# A nanobody against a Spirulina CdiI immunity protein domain-containing protein

Target, the CdiI immunity protein domain-containing protein from Spirulina: MSLPPEYESLYSFLCAEFAEADLEGLTDEAVLLNCLEPQLQQWHRTVITQGKAALAAEPFPWEAIADYANRYFETEMEARAWLTQVLNGLEQHLESSY

Starting nanobody, numbered sequentially along the chain: DVQLVESGGGLVQPGGSLRLSCAASGDISSFLMMGWYRQAPGKQRELVATIFRDGAAKYADSVKGRFTISRDNAKNTVYLQMNSLRPEDTAVYYCNARAHRDSGGIESYWGQGTLVTVSS

Computed backbone of the complex, before any changes:
Amino acid sequence: MSLPPEYESLYSFLCAEFAEADLEGLTDEAVLLNCLEPQLQQWHRTVITQGKAALAAEPFPWEAIADYANRYFETEMEARAWLTQVLNGLEQHLESSY
Amino acid sequence: DVQLVESGGGLVQPGGSLRLSCAASGDISSFLMMGWYRQAPGKQRELVATIFRDGAAKYADSVKGRFTISRDNAKNTVYLQMNSLRPEDTAVYYCNARAHRDSGGIESYWGQGTLVTVSS
């Protein structure tokens, strides 16, 4: 029996949307616009919930976030800022879709 | 070691349907995501559909409303139901899985592909 990874929906979202974005020449803002899908609104809310939980966690799992998103961060603070920006952007788009 | 084996490809007329299967040698509930990609001659491989471990699914714009990805964890199999097929859907379809590597990072696994031809 395998156990699901902690923050499963967050990590899946980061891997799916950000890990290959630079191969397509996409900015983070473009990625957030392209990920909008009405059928996924509830799943994206779960992603946001898990992302906020990860930001509040001690330790903050920034190495895992970097790995799943295929991003490089020099510091934990840089990773926190990046994830906060991603979650705020995703949340803003969900609110605009109502 | 994970092996992915696709099946279900073939020749079909426009408007027809096919169901692709991807059988995995490991427990698919442990993968972060599984999905289908396709590659037509002379073109880049493109994402068709992804199913996430928690059941959410994402589709390329070109197949929304026509294709459905699903999985059966008991059979370690992911399916792609393709309806209303068009000649432009002609391609080799590849199954893909992504899992967290023990040493960190993400590992991708690929099948060898199954050919779908939509003739006319």

All structures and outcomes here were computed, and none was confirmed by experiment.

## Round 1: D54F

Relative to the starting design, D54F weakened the predicted interaction. In CDR2, D54 had hydrogen-bonded to target S9 and W43, which a phenyl ring cannot do. The variant could not be placed reliably on the target.

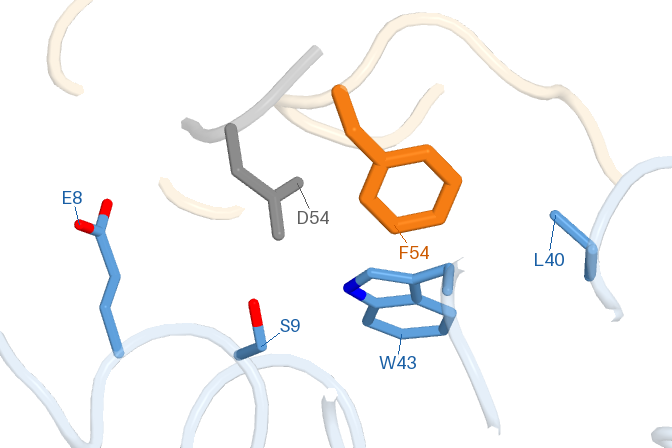
D54F beside target E8, S9, L40 and W43, with the old side chain gray, the new one orange and target residues blue. Throughout, dashed lines are the polar contacts of just the one model drawn; the text counts only contacts that most of the models share.

## Round 2: R53S

The R53S variant's predicted affinity was lower than the starting design's. R53, in CDR2, had formed a salt bridge with target E8. Serine removed both charge and reach, and no dependable binding mode emerged.

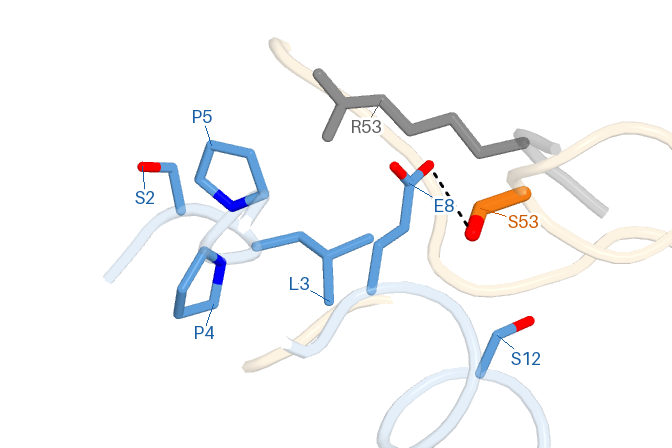
R53S near target P5, E8 and S12.

## Round 3: S30A+F52Y+R98N

For S30A+F52Y+R98N, the computed verdict was unfavorable. S30 had lacked a steady contact, but F52 had lain against target S12, A16 and W43, and R98 had engaged target E20 and the C15 backbone. The variant's placement was uncertain, and no change could be singled out.

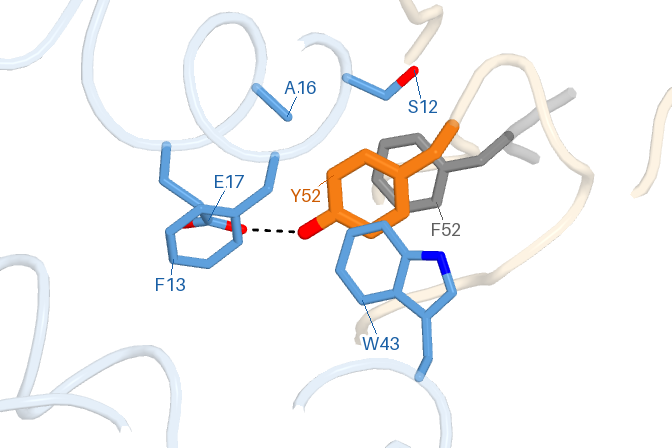
F52Y among target S12, A16 and W43.

## Round 4: D54M+A56K+H100W

The binder with D54M+A56K+H100W was expected to bind less avidly than the starting design. D54 and A56 had both met target W43, and H100 had touched target Y68. No reliable complex emerged. As in round 1, losing the D54 hydrogen bonds may have contributed.

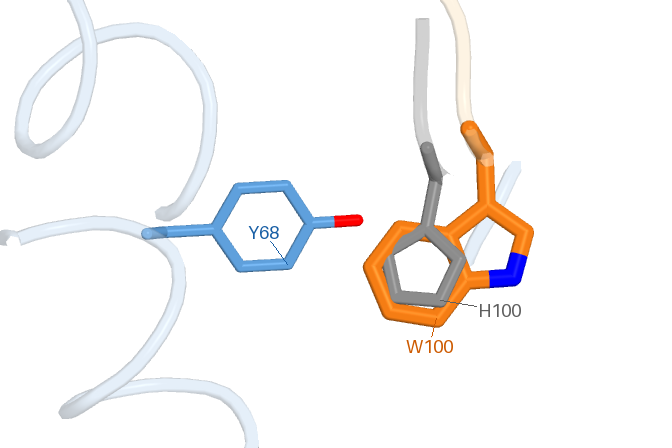
H100W near target Y68, with the variant laid onto the earlier pose.

## Round 5: H100R

The H100R variant's affinity was estimated to be higher, and it became the current lead. In CDR3, histidine had touched only target Y68. Arginine also reached target A64 and D67, forming a salt bridge with the latter, and new backbone hydrogen bonds linked binder G105 to D67 and binder D54 to target E8. Engaging D67 probably helped anchor the loop.

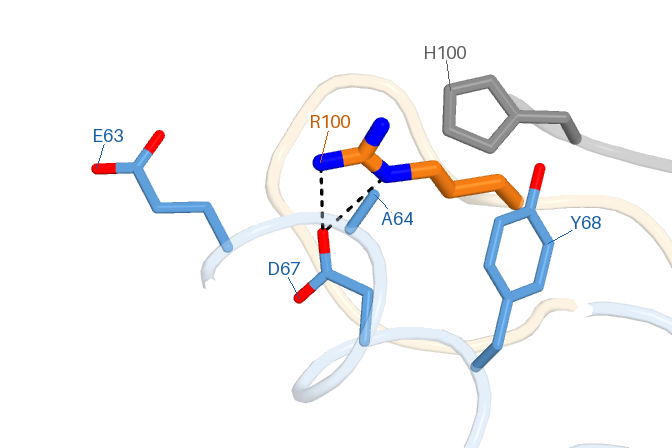
H100R beside target A64, D67 and Y68.

## Round 6: F52P+G105Y+I106F

Under F52P+G105Y+I106F, predicted binding was severely impaired, with no trustworthy pose. G105 had bonded to target D67, and I106 had rested on target C15, D67 and Y68. Two aromatic rings may have crowded this patch, or proline may have distorted CDR2.

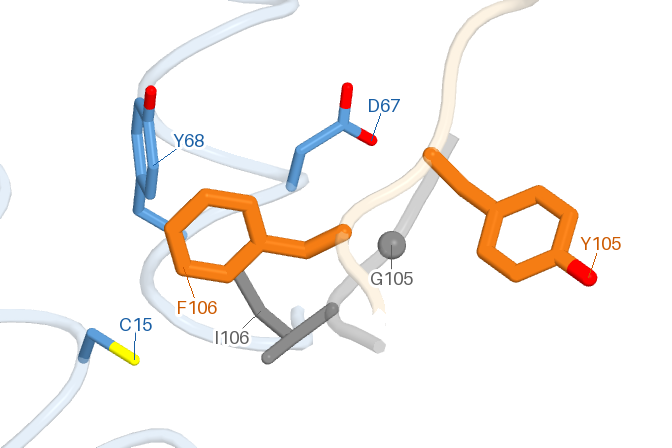
I106F and G105Y near target C15, D67 and Y68, with the variant laid onto the earlier pose.

## Round 7: L32P+R53S+S103G

Relative to the current lead, L32P+R53S+S103G strengthened the predicted interaction and was carried forward. In CDR1, P32 traded target Y11 for L3 and gained a backbone hydrogen bond to target S12. S53 hydrogen-bonded to target E8 and S12, while position 103 still made no steady contact. Binder R98 gained a bond to the target A16 backbone, and binder M33 left S12 and C15. Since R53S alone had done worse in round 2, its effect apparently depended on the surrounding sequence.

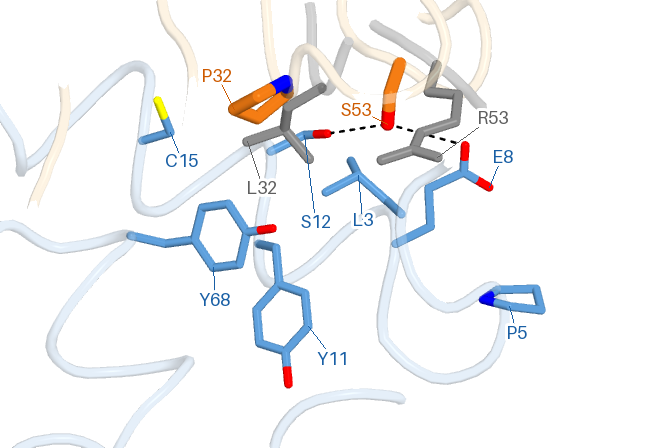
L32P and R53S with target L3, E8, Y11, S12, C15 and Y68.

## Round 8: R100K

The R100K variant's modelled affinity was lower than the current lead's. Lysine kept the salt bridge to target D67 and the contact with Y68, but no longer touched A64. Positive charge alone was apparently insufficient, although the contacts did not settle why.

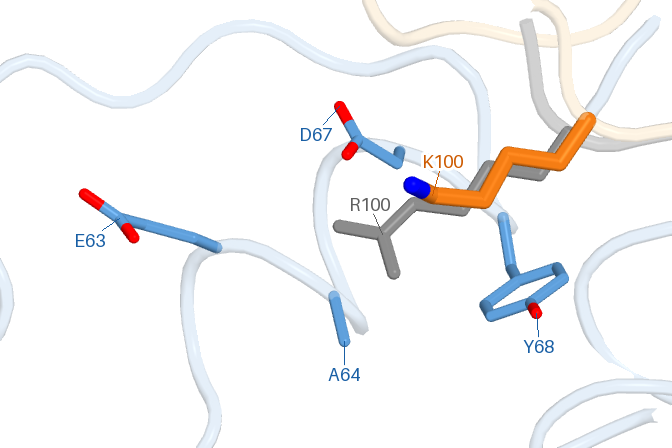
R100K beside target A64, D67 and Y68.

## Round 9: S29G+S53W+R98S

For S29G+S53W+R98S, the computed verdict was strongly unfavorable. Position 29 only grazed the target, before and after. W53 reached target S2 and L3 but gave up the hydrogen bond to S12. S98 lost all of arginine's contacts with target C15, A16 and E20, a plausible but unisolated cause.

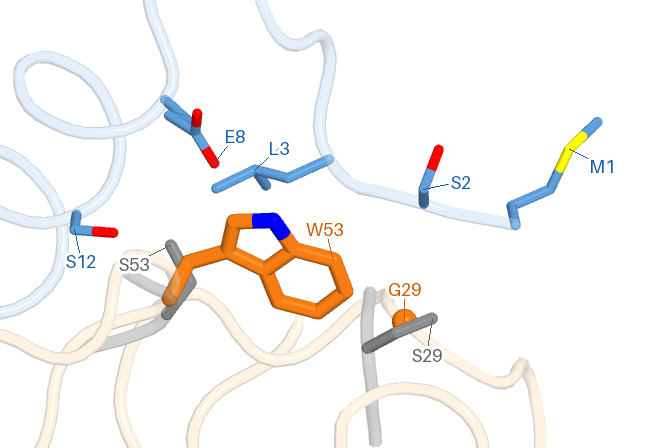
S53W and S29G near target M1, S2, L3, E8 and S12.

## Round 10: F52L

The binder with F52L was expected to bind about as avidly as the current lead, and the change was not kept. Leucine held target S12 and W43 but lost A16, while binder D61 came near the like-charged target E37. An aromatic ring seemed dispensable here.

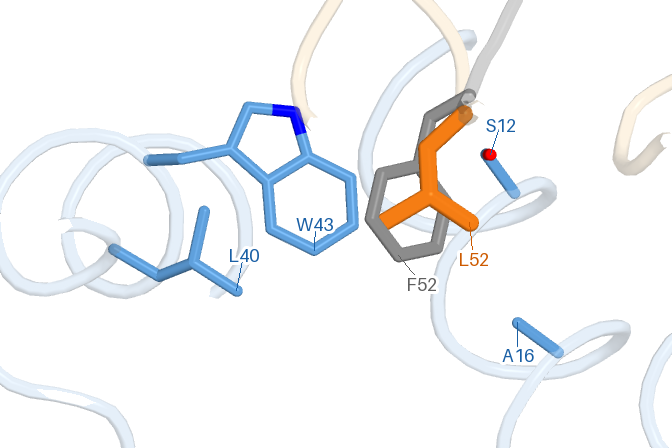
F52L among target S12, A16, L40 and W43.

## Round 11: F52V

The F52V variant's affinity was estimated to be higher, making it the current lead. Like leucine, valine touched target S12 and W43 but not A16. The additions lay elsewhere: binder K58 met target E37, and binder I106 met target N70. The more compact side chain may have let the nanobody settle closer.

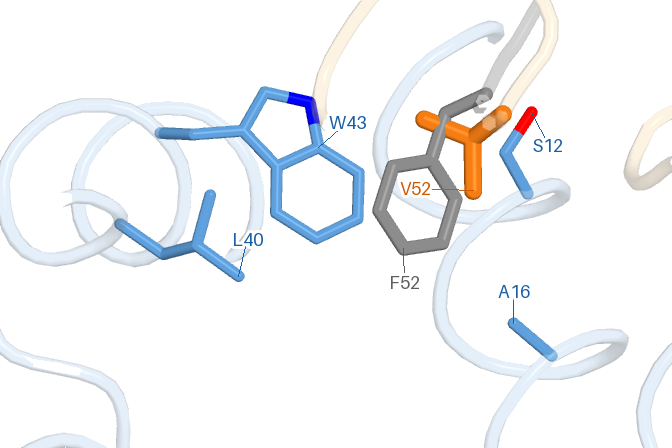
F52V among target S12, A16, L40 and W43.

## Round 12: M33F+A99V+I106V

Under M33F+A99V+I106V, predicted binding improved, and all three changes were retained. F33 touched target A16 as methionine had, and position 99 stayed off the interface. V106 kept target C15, A19 and Y68, left D67, and exchanged packing on N70 for a backbone hydrogen bond. These modest shifts did not reveal which change mattered.

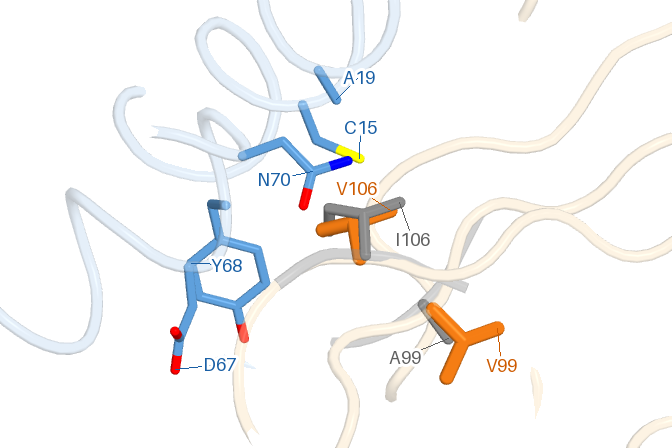
I106V and A99V with target C15, A19, D67, Y68 and N70.

## Round 13: R98I+G104R+G105K

Relative to the current lead, R98I+G104R+G105K weakened the predicted interaction. I98 still touched target C15 and E20 but lost the salt bridge and both hydrogen bonds to the target backbone. R104 merely brushed target D67, and K105 traded its bond to D67 for contact with target N70 and R71. The added charges apparently did not make up for the lost polar contacts.

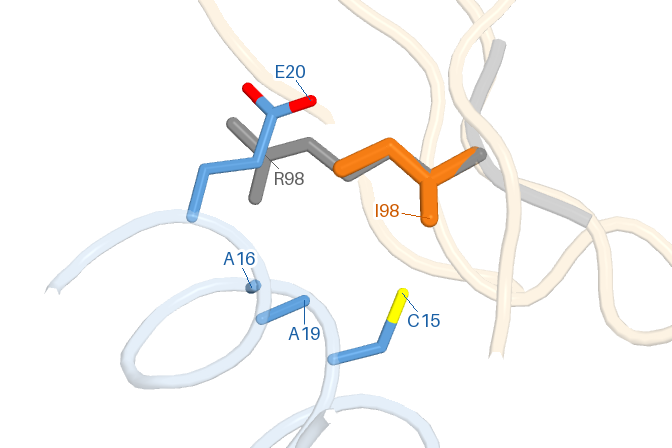
R98I beside target C15, A16, A19 and E20.

## Round 14: V52F+R100P+G104L

The V52F+R100P+G104L variant's predicted affinity was far below the current lead's. F52 regained target A16, and the L104 backbone bonded to target D67, but P100 lost A64 and the D67 salt bridge, keeping only Y68. Undoing round 11 and placing a rigid proline in CDR3 may both have contributed.

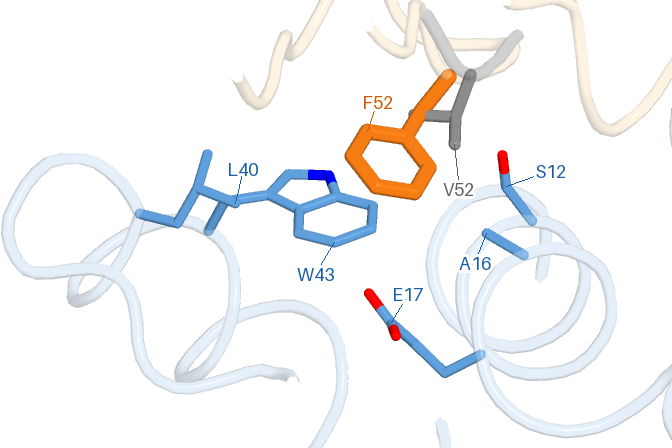
V52F among target S12, A16, L40 and W43.

## Round 15: F31D

For F31D, the computed verdict was unfavorable. F31 had only skimmed target L3, and aspartate made no steady contact, but neighboring P32 lost L3 too. The ring may have helped shape CDR1.

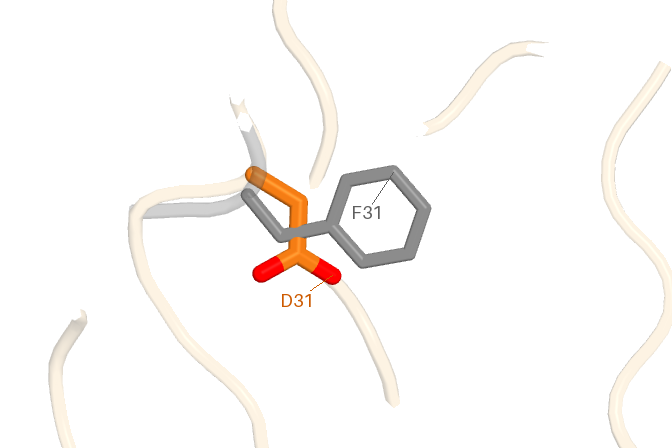
F31D, with no target residue close enough to be drawn.

## Round 16: F31W+G104A+G105L

The binder with F31W+G104A+G105L was expected to bind less avidly than the current lead. W31 made no steady contact, and P32 again lost target L3. A104 barely met target D67, and L105 leaned on it without glycine's hydrogen bond. Binder V106 lost target A19 and its bond to N70, suggesting that CDR3 had shifted.

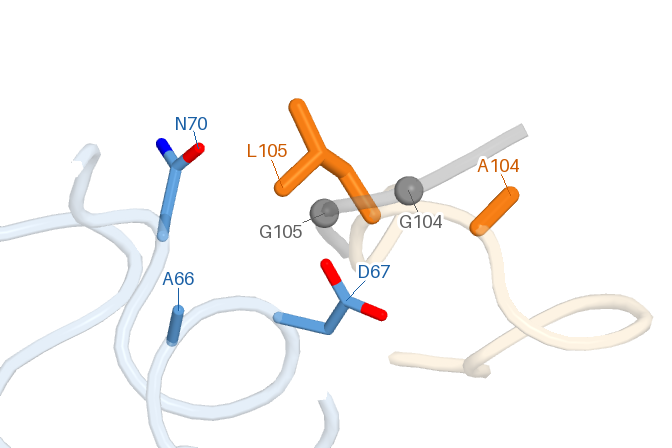
G105L and G104A near target A66, D67 and N70.

## Round 17: P32Q+R100I+V106R

The P32Q+R100I+V106R variant's affinity was estimated to be much lower than the current lead's, and its placement was unreliable. All three original residues had rested on target Y68. Putting polar side chains at 32 and 106 and a nonpolar one beside target D67 probably mismatched this surface.

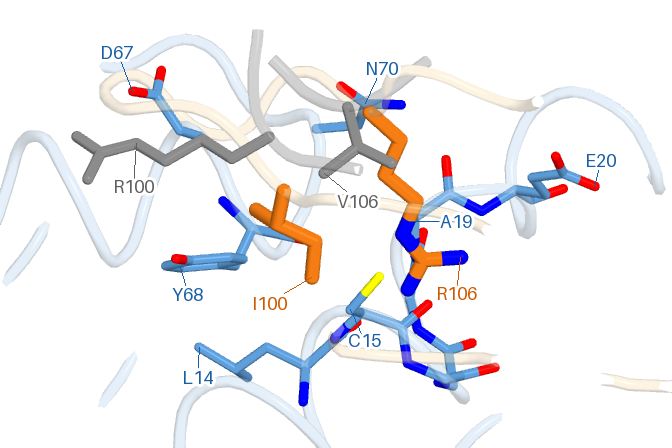
V106R and R100I near target C15, A19, D67 and Y68, with the variant laid onto the earlier pose.

## Round 18: R98Y

Under R98Y, predicted binding was greatly impaired. Tyrosine still touched target C15 and E20 and hydrogen-bonded to E20, but lost the salt bridge and the bonds to the C15 and A16 backbone. CDR1 also lost target M1 and L3. This lone change suggested that the site needed arginine's charge and multiple hydrogen-bond donors.

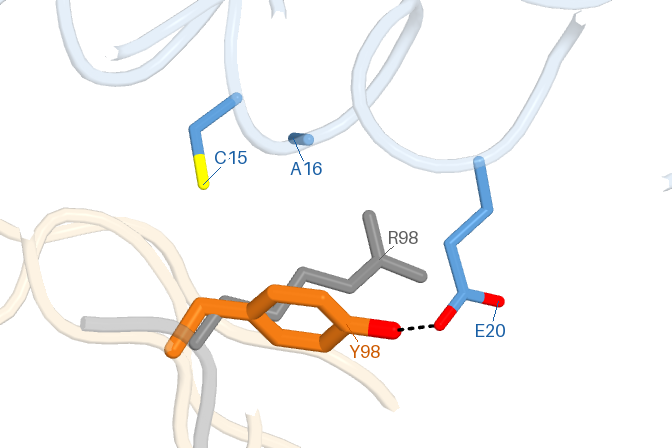
R98Y beside target C15, A16 and E20.

## Round 19: R100H

Relative to the current lead, R100H made the predicted interaction neither stronger nor weaker, and it was not adopted. Histidine lost target A64 and the salt bridge but hydrogen-bonded to target D67 and Y68. Binder G103 also bonded to D67, while P32 lost its bond to target S12. Unlike the starting histidine, this one reached D67, which may explain why arginine's earlier advantage disappeared.

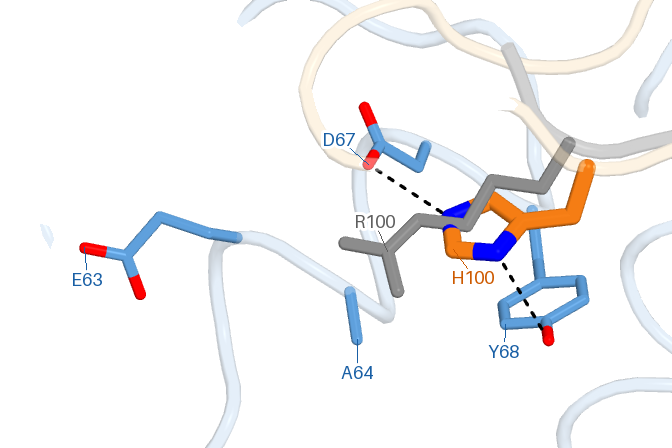
R100H beside target A64, D67 and Y68.

## Final design and what the target favors

The best design came from round 12 and carried L32P+M33F+F52V+R53S+A99V+H100R+S103G+I106V. It was predicted to bind far better than the starting nanobody, with a confidently modelled interface.

Final sequence: DVQLVESGGGLVQPGGSLRLSCAASGDISSFPFMGWYRQAPGKQRELVATIVSDGAAKYADSVKGRFTISRDNAKNTVYLQMNSLRPEDTAVYYCNARVRRDGGGVESYWGQGTLVTVSS

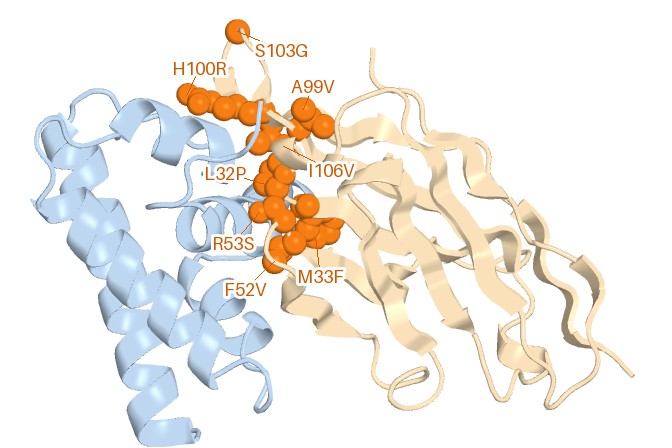
The final complex, with the target pale blue, the binder pale orange and side chains differing from the start as orange spheres.

The predictions favored precisely placed partners for the target's acidic residues. Binder R98, gripping target E20 and the C15 and A16 backbone, was the clearest requirement, since every variant that replaced it did worse. Position 100 favored a polar partner for target D67 that also lay against Y68: arginine served, as did histidine in the final background, whereas lysine fell short. Binder K58 and K64 paired with target E17 and E37, although neither was varied.

Elsewhere, compact residues were favored. Valine suited binder position 52, against target S12 and W43. Binder S53 and D54 supplied hydrogen bonds to target E8, S9, S12 and W43, and binder P32 and V106 covered target C15 and Y68, though S53, P32 and V106 improved the design only as part of combined changes.

The predictions argued against replacing R98, putting nonpolar residues at 54 or 100, or substituting F31 despite its scant contact. They also disfavored larger side chains at binder positions 104 to 106, although these were tested only alongside other changes.